Client: This site mixes exposed hydrophobic side chains with arginines and a stretch of loop backbone. How does one small protein cover the greasy parts while satisfying the polar ones? The target is an HTH araC/xylS-type domain-containing protein from an unclassified Sphingomonas.

Target sequence: MCRDDAGRLEQESALADLAGVLFADQVKQSSDDTRVSSDAVARARSYIDAHFADDFGLGTLSTVSGISVFHLARSFRKAVGITPLAYRNQCRIVAARRLLLAGQPIAEVALDVGYADQSHLTRQFQRIVGVSPARYANR

Starting minibinder: MSAFTDREIDIALDGYYGLLRGPPISDELRRIVRRAGPRRARELLRDAATEFIRQGGAKLAAPDMNEDEIREAFAEIMLFEMEAE

Predicted starting complex, target first:
Amino acid sequence: MCRDDAGRLEQESALADLAGVLFADQVKQSSDDTRVSSDAVARARSYIDAHFADDFGLGTLSTVSGISVFHLARSFRKAVGITPLAYRNQCRIVAARRLLLAGQPIAEVALDVGYADQSHLTRQFQRIVGVSPARYANR
Amino acid sequence: MSAFTDREIDIALDGYYGLLRGPPISDELRRIVRRAGPRRARELLRDAATEFIRQGGAKLAAPDMNEDEIREAFAEIMLFEMEAE
């Protein structure tokens, strides 16, 4: 049993086509663009949720969302409030907090959540959490 | 005054490829953008976007956008992503 995003997106697209017969001019102008962008953002967000520790860029997110880099970047920021790569950093920091509290060494945490090195983790962690990873781990 | 070196343009161009592929934006590009200030940084990024489009970056653009819109959109995306990192 699975209500994955791909199945939902196909069903919503078919319903949008059928609904267009009733409200074609008004619904088509507004609803189609909003629905396509909303579905694409959901796919990109789901990808980030599952793969934030992997090294990917806007090209991958464009592919998985099914829209151009431009439309993805604008639509994602409009819907989520931050850029796609900033969202990935937030996911990485959430995971890093858990590993730090479990006592994992900071340098290992950095690599496990997808940062290039401890210095990169420390900069992002301080910006997002407000304290260094070392201070956080030593709560 | 308005001219950026070929090196500065190449560094910004590499930044666009980094956004697509995943590598972090280089410290050198961050220094250039910070030193230039917001107006000139946008000019640099627009100039580099011209070359990025010529190399095939336009495939990533929406078909309903003209080249000026595409250049401005690329510069905006780069600036937003640099601020987030």
């Amino acid at each position: 049993m699975c209500r994955d995003d791909a199945g939902r997106l196909e069903q919503e697209s078919a319903l949008a086509d059928l609904a267009g017969v009733l409200f074609a001019d008004q619904v088509k102008q507004s609803s189609d663009d909003t629905r396509v962008s909303s579905d694409a953002v959901a796919r990109a967000r789901s990808y980030i949720d599952a793969h934030f520790a992997d090294d990917f860029g806007l090209g991958t997110l464009s592919t998985v969302s099914g829209i151009s880099v431009f439309h993805l970047a604008r639509s994602f920021r409009k819907a989520v409030g931050i850029t796609p790569l900033a969202y990935r950093n937030q996911c990485r920091i959430v995971a890093a907090r858990r590993l730090l509290l479990a006592g994992q060494p900071i340098a290992e945490v950095a690599l496990d959540v997808g940062y290039a090195d401890q210095s990169h983790l420390t900069r992002q962690f301080q910006r997002i959490v407000g304290v260094s990873p070392a201070r956080y781990a030593n709560r | 005054m308005s001219a950026f070196t070929d090196r500065e343009i190449d560094i910004a161009l590499d930044g666009y490829y980094g956004l697509l592929r995943g590598p972090p934006i280089s410290d050198e590009l961050r220094r250039i953008v910070r030193r230039a200030g917001p107006r000139r940084a946008r000019e640099l990024l627009r100039d580099a976007a011209t070359e990025f489009i010529r190399q095939g970056g336009a495939k990533l653009a929406a078909p309903d956008m003209n080249e000026d819109e595409i250049r401005e959109a690329f510069a905006e995306i780069m600036l937003f992503e640099m601020e987030a990192e």

Consultant: It needs shape and hydrogen bonding to match at once. Every structure here is computed, and each mutation's effect is inferred from prediction rather than measured. Mutations are always on the binder, and each round is compared with the running best, initially the starting design.

Client: What happens with Leu20 to Val, Glu76 to Leu and Glu81 to Asp?

Consultant: They are predicted to be strongly deleterious, leaving no reliable pose. Originally, Leu20 hydrogen-bonds backbone to backbone with target Gly59, while Glu76 has no steady partner. Glu81 hydrogen-bonds to target Thr83 and rests against target Leu85, which the shorter Asp may not reach.

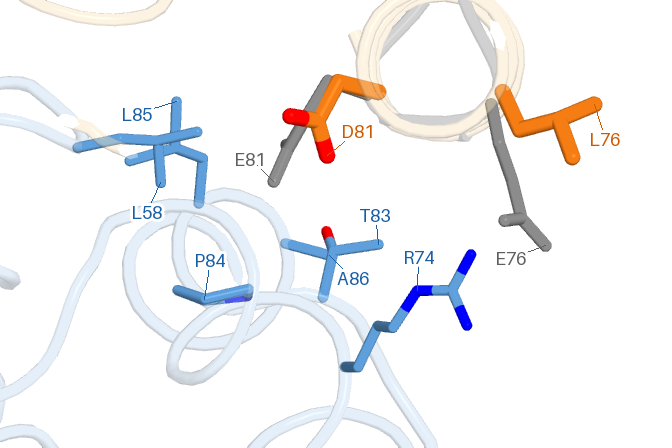
Glu81 to Asp and Glu76 to Leu, overlaid on the earlier pose near target Arg74, Thr83 and Leu85, with old side chains gray, new ones orange and target residues blue. In every panel, a dashed line is a polar contact in that particular model; the text follows the consensus of the predictions, so the two can differ.

Client: And Ile70 to Pro with Glu81 to Ser?

Consultant: The pair is expected to hurt badly, and the placement becomes uncertain. Ile70 lies against target Phe70 from the fourth helix, which proline could distort. Ser probably lacks Glu's reach toward target Thr83 and Leu85.

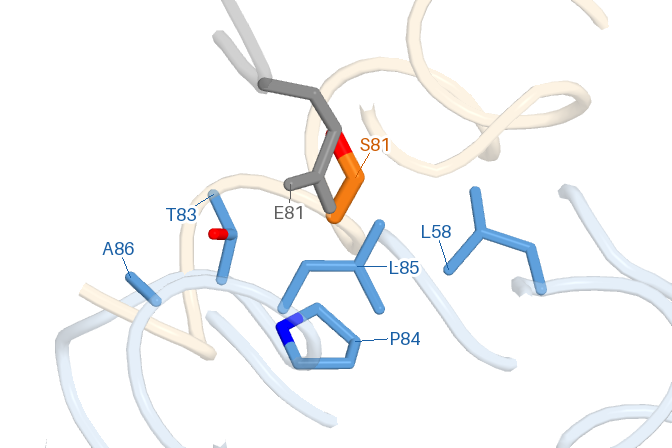
Glu81 to Ser, overlaid on the earlier pose near target Thr83 and Leu85.

Client: What about Pro23 to Glu, Ala61 to Ile and Ala73 to Met?

Consultant: These are computed to be very unfavorable, with no dependable model of the complex. Pro23 has no regular contact, but both alanines touch target Phe70, so larger replacements may crowd that ring.

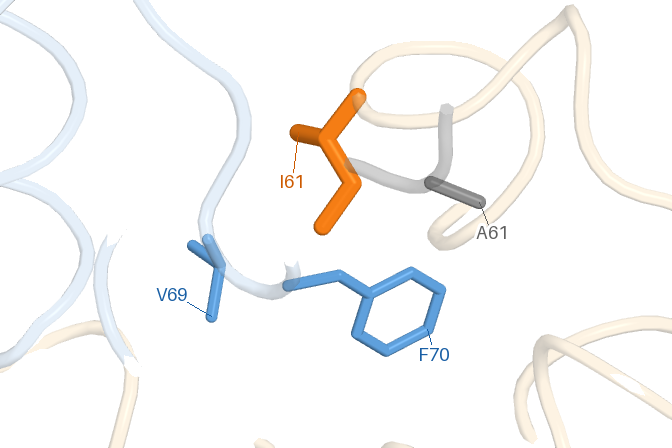
Ala61 to Ile, overlaid on the earlier pose beside target Val69 and Phe70.

Client: Suppose we take Ala61 to Gly and Glu81 to Met.

Consultant: That variant is predicted to bind far worse, without a clear pose. Gly removes the methyl group touching target Phe70 and may loosen the binder's loop. Met retains length but cannot reproduce Glu's hydrogen bond to target Thr83.

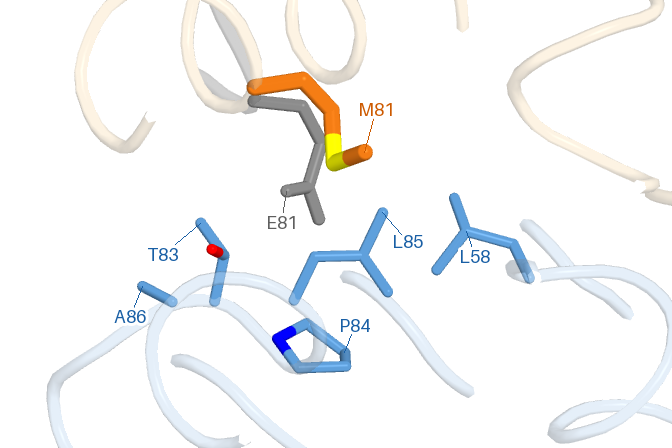
Glu81 to Met, overlaid on the earlier pose near target Thr83 and Leu85.

Client: How do Ile77 to Thr, Phe80 to Trp and Glu85 to Gln fare?

Consultant: They are predicted to stabilize the complex greatly, and all enter the running best. Where Phe80 meets target Arg77, Trp also reaches target Arg74 and Thr83. Its broad ring plausibly suits the arginines' flat, charged ends and aliphatic stems. Thr77 keeps contact with target Ala73 but lets go of target Phe70, which binder Tyr16 now touches. Gln85 retains the backbone hydrogen bond to target Gln124. No mutation can be credited separately.

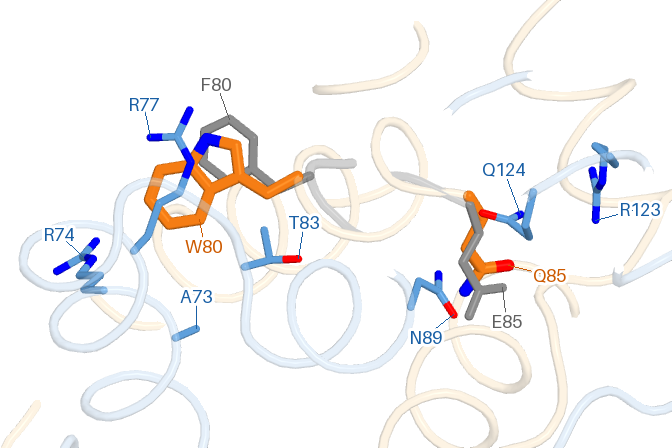
Phe80 to Trp and Glu85 to Gln, with target Arg74, Arg77, Thr83 and Gln124.

Client: From there, what about Leu20 to Thr and Glu83 to Trp?

Consultant: The pair is computed to be unfavorable. Thr keeps the backbone bond to target Gly59 but loses the contact Leu now makes with target Val69. Trp83 merely brushes target Leu15, where Glu brushes target Arg127. The binder shifts, and its Trp80 leaves target Arg74.

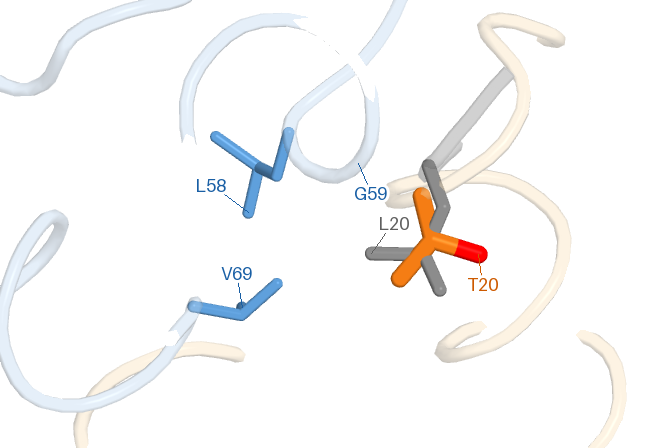
Leu20 to Thr beside target Leu58, Gly59 and Val69.

Client: Then Leu20 to Met with Ala62 to Leu?

Consultant: Expect these to hurt considerably. Met still meets target Gly59 and Val69, and Leu62 still meets target Phe70. However, the pose moves, binder Tyr16 and Met65 leave that ring, and binder Asp64 loses its hydrogen bond to target His71. Altered side-chain shape may displace these neighbors.

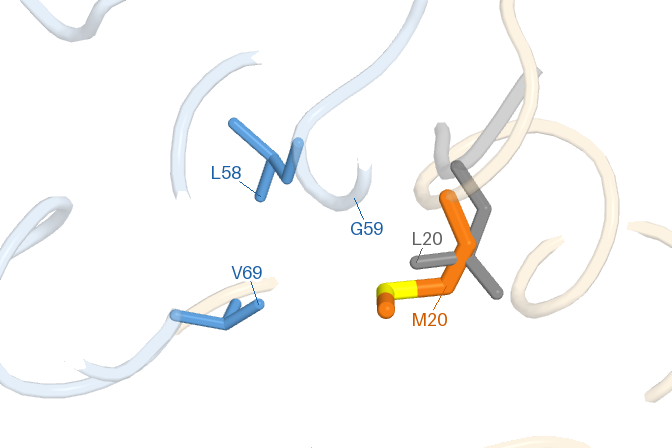
Leu20 to Met near target Gly59 and Val69, with the old binder overlaid on the new pose.

Client: What do Glu69 to Leu and Ala84 to Trp do?

Consultant: They are predicted to destabilize the complex severely, and no convincing pose emerges. Glu69 only grazes target Arg74. Ala84, at the end of the fourth helix, sits against target Ala86, where Trp may not fit.

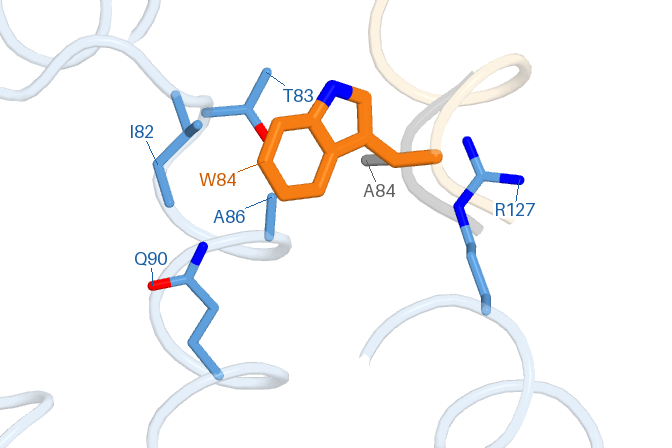
Ala84 to Trp, overlaid on the earlier pose near target Ala86 and Arg127.

Client: And Tyr16 to Thr with Asp64 to Phe?

Consultant: The prediction is for much worse binding, with the pose unresolved. Thr removes an aromatic partner of target Phe70, while Phe cannot replace Asp's hydrogen bond to target His71. Either loss could matter.

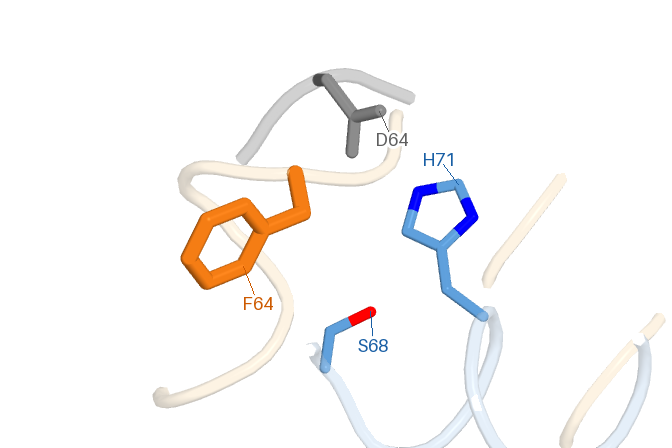
Asp64 to Phe, overlaid on the earlier pose beside target Ser68 and His71.

Client: How about Pro23 to Asp and Ala62 to Asp?

Consultant: They are predicted to be beneficial, and both join the running best. Loop position 62 exchanges contact with target Phe70 for a hydrogen bond to target Ser68, whose hydroxyl suits a carboxylate. Position 23 still has no steady partner, although the backbone nearby gains bonds, from binder Leu20 to target Leu58 and binder Gly22 to target Arg88. Binder Asp64's bond to target His71 disappears, so it seems dispensable here.

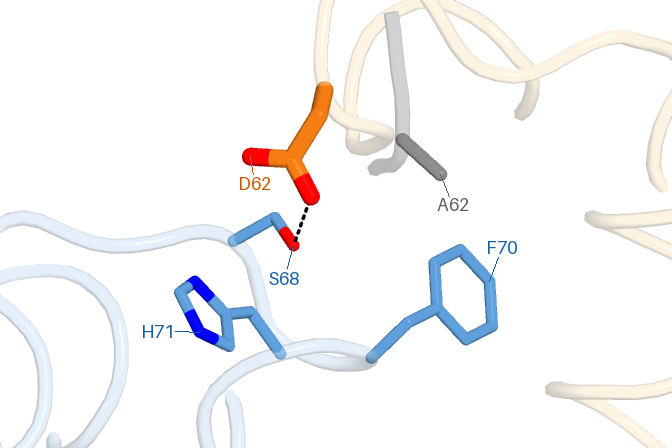
Ala62 to Asp with target Ser68, Phe70 and His71.

Client: What follows from Arg21 to Gly and Ala84 to Lys?

Consultant: The result is computed to be highly unfavorable, with no trustworthy pose. Both original residues bond through their backbones, Arg21 to target Gly57 and Ala84 to target Arg127. Gly may make the first helix's end too flexible, while Lys brings bulk and positive charge near an arginine.

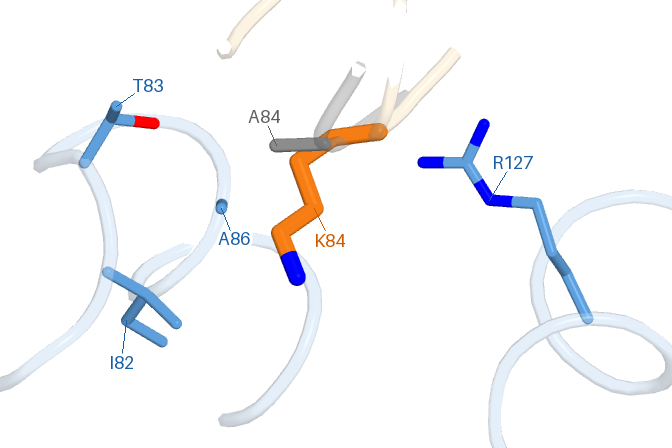
Ala84 to Lys near target Ala86 and Arg127.

Client: And Tyr16 to Phe with Met82 to Leu?

Consultant: This version is predicted to bind better and becomes the running best. Phe16 still lies against target Phe70, suggesting that the hydroxyl is unnecessary. Position 82 has no steady target contact before or after. Binder Phe74 replaces binder Met65 and Ile70 against that target ring, and binder Trp80 gains target Ala73. Subtle repacking may explain the gain.

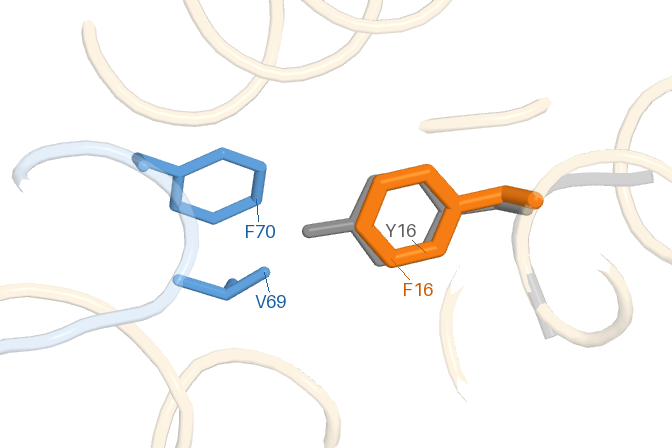
Tyr16 to Phe beside target Val69 and Phe70.

Client: What about Leu20 to Lys and Leu60 to Phe?

Consultant: They are expected to hurt greatly. Phe60 turns a glancing contact into packing against target Gly59 and Val69, but Lys20 loses Leu's hold on target Leu58, Gly59 and Val69. The binder shifts, and its Leu19 and Arg21 lose their backbone bonds too. A charged side chain probably suits this hydrophobic spot poorly.

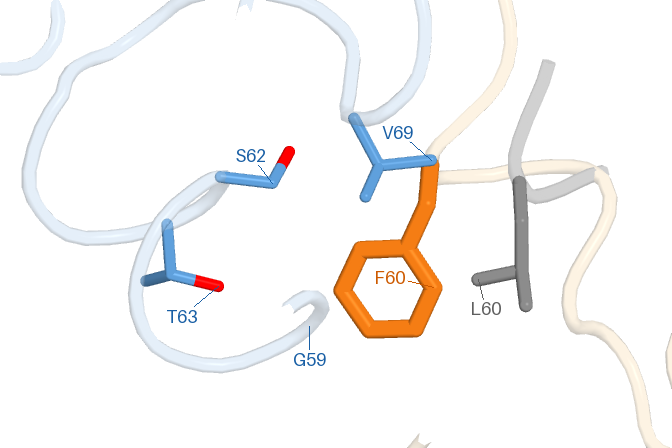
Leu60 to Phe near target Gly59 and Val69.

Client: Consider Arg21 to Ser, Glu81 to Ser and Gln85 to Glu.

Consultant: Together they are predicted to be deleterious. Each position loses a hydrogen bond, respectively to target Gly57, Thr83 and Arg127, and retains only faint contact. Ser81 also gives up packing against target Leu85, consistent with a need for length there.

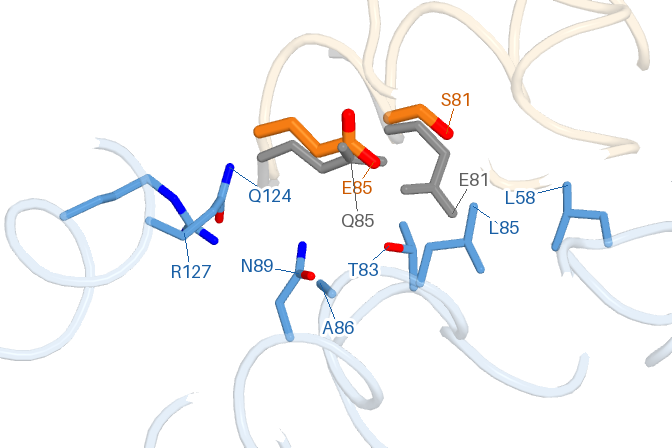
Glu81 to Ser and Gln85 to Glu, with target Thr83, Leu85 and Arg127.

Client: How do Phe74 to Trp and Glu83 to Gln compare?

Consultant: They are predicted to destabilize the complex substantially. Position 74 moves from target Phe70 to Val69, and binder Phe16 and Phe52 also leave the target's ring, suggesting that Trp disrupts the aromatic cluster. Gln83 loses Glu's backbone bond to target Arg127.

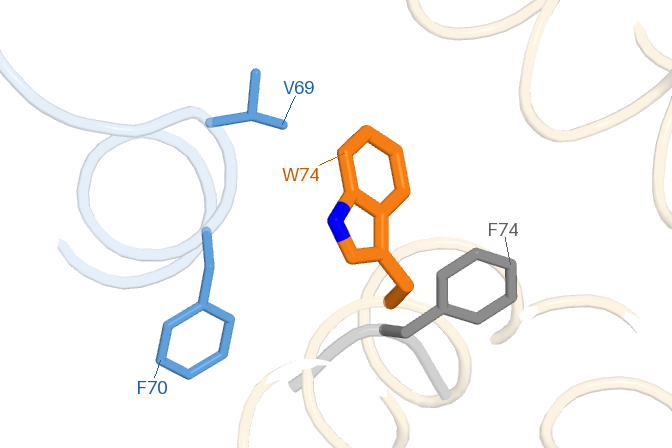
Phe74 to Trp beside target Val69 and Phe70.

Client: And Leu60 to His with Gln85 to Thr?

Consultant: These are predicted to be about neutral, so the running best stays. His60 packs against target Val69 and bonds to its backbone, where Leu only skims it. Thr85 keeps the backbone bond to target Arg127 and adds target Gln124 and Ala86. The extra contacts do not explain the unchanged outcome.

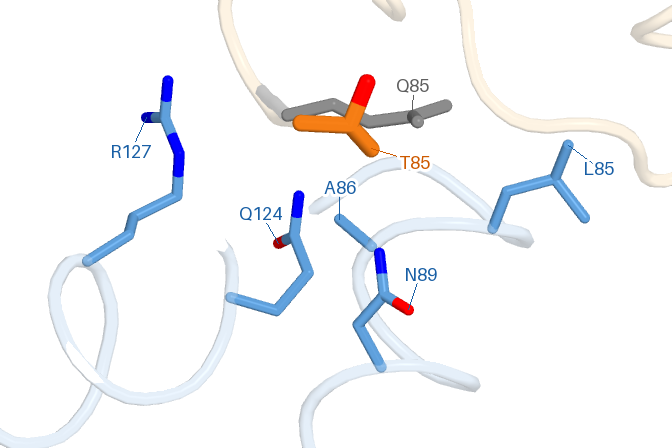
Gln85 to Thr with target Ala86, Gln124 and Arg127.

Client: What happens with Leu20 to Ser and Asp62 to Tyr?

Consultant: Predicted binding is far worse. Ser preserves the backbone bonds to target Leu58 and Gly59 but loses target Val69, and Tyr forfeits the hydrogen bond to target Ser68. The pose shifts, and a new salt bridge between binder Glu76 and target Arg74 apparently cannot compensate.

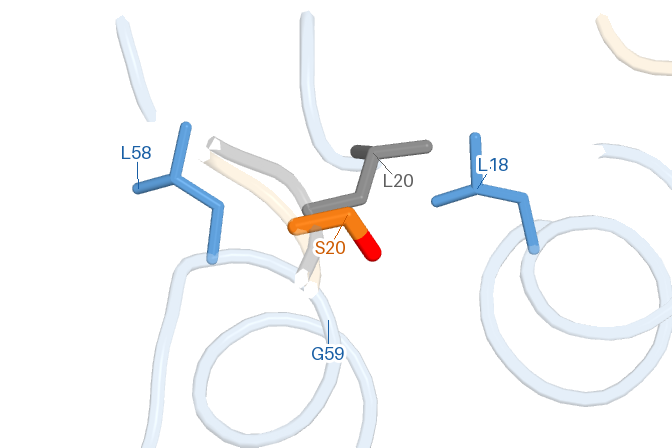
Leu20 to Ser near target Leu58 and Gly59, with the old binder overlaid on the new pose.

Client: What of Ala73 to Gln and Phe74 to Leu?

Consultant: That combination is computed to be very unfavorable. Both still touch target Phe70, and Gln adds a hydrogen bond to target Arg74. Yet binder Phe16 leaves the ring and binder Asp62 loses target Ser68, so the fit around Phe70 probably matters more than simply touching it.

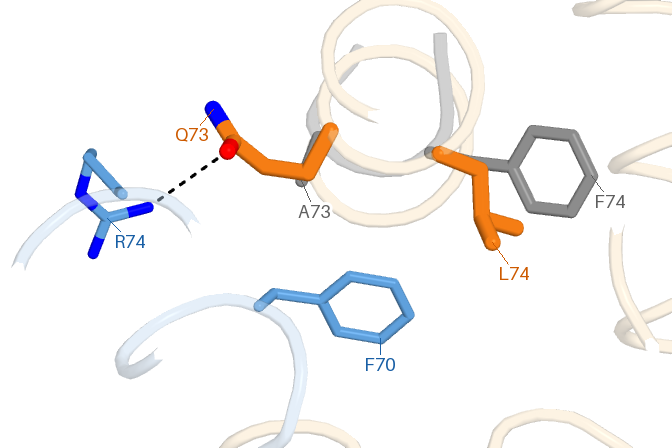
Ala73 to Gln and Phe74 to Leu with target Phe70 and Arg74.

Client: And Leu20 to Phe, Glu81 to Leu and Gln85 to Asn?

Consultant: They are predicted to be strongly deleterious. Phe20 keeps Leu's contacts, but binder Arg21 and Gly22 lose their backbone bonds, perhaps displaced by the ring. Leu81 still touches target Thr83 without hydrogen-bonding and loses target Leu85. Asn85 gives up target Arg127.

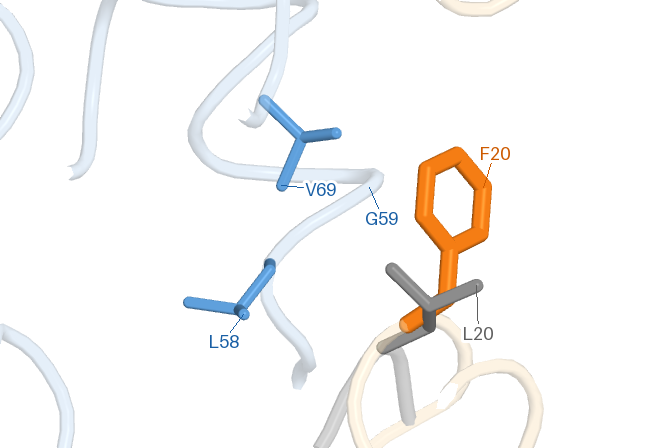
Leu20 to Phe beside target Leu58, Gly59 and Val69.

Client: Which design comes out best overall?

Consultant: The one carrying Tyr16 to Phe, Pro23 to Asp, Ala62 to Asp, Ile77 to Thr, Phe80 to Trp, Met82 to Leu and Glu85 to Gln. It is predicted to bind far better than the start, with a confidently modelled interface.

Final sequence: MSAFTDREIDIALDGFYGLLRGDPISDELRRIVRRAGPRRARELLRDAATEFIRQGGAKLADPDMNEDEIREAFAETMLWELEAQ

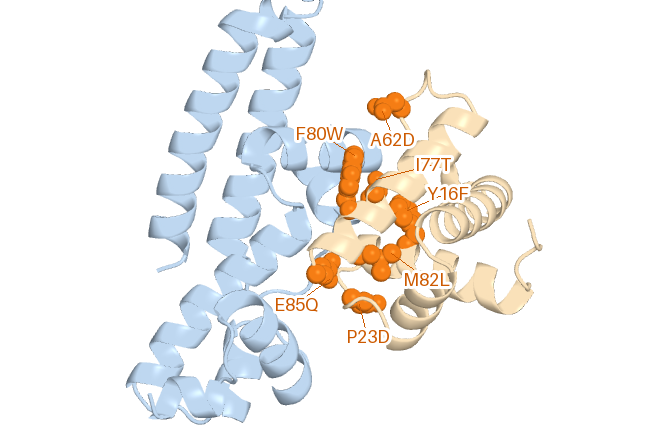
The final complex, with the target pale blue, the binder pale orange and side chains that differ from the start as orange spheres.

Client: So what does this target want from a binder?

Consultant: The predictions favor surrounding target Phe70 with binder phenylalanines at 16, 52 and 74 and small alanines at 61 and 73. They favor backbone pairing between binder residues 19 to 21 and target Gly57 to Gly59, with binder Leu20 covering target Val69. Binder Trp80 lies against target Arg74 and Arg77. Carboxylates supply polar anchors: binder Asp62 for target Ser68, Glu81 for target Thr83, and Asp27 for target Arg123. The binder's C-terminal backbone engages target Arg127.

Because the mutations come in groups, individual preferences remain inferences. Still, the predictions argue against replacing binder Leu20 or Glu81, enlarging the alanines at 73 and 84, or resizing Phe74. They also disfavor gaining a local contact at the expense of the backbone pairing or the aromatic cluster.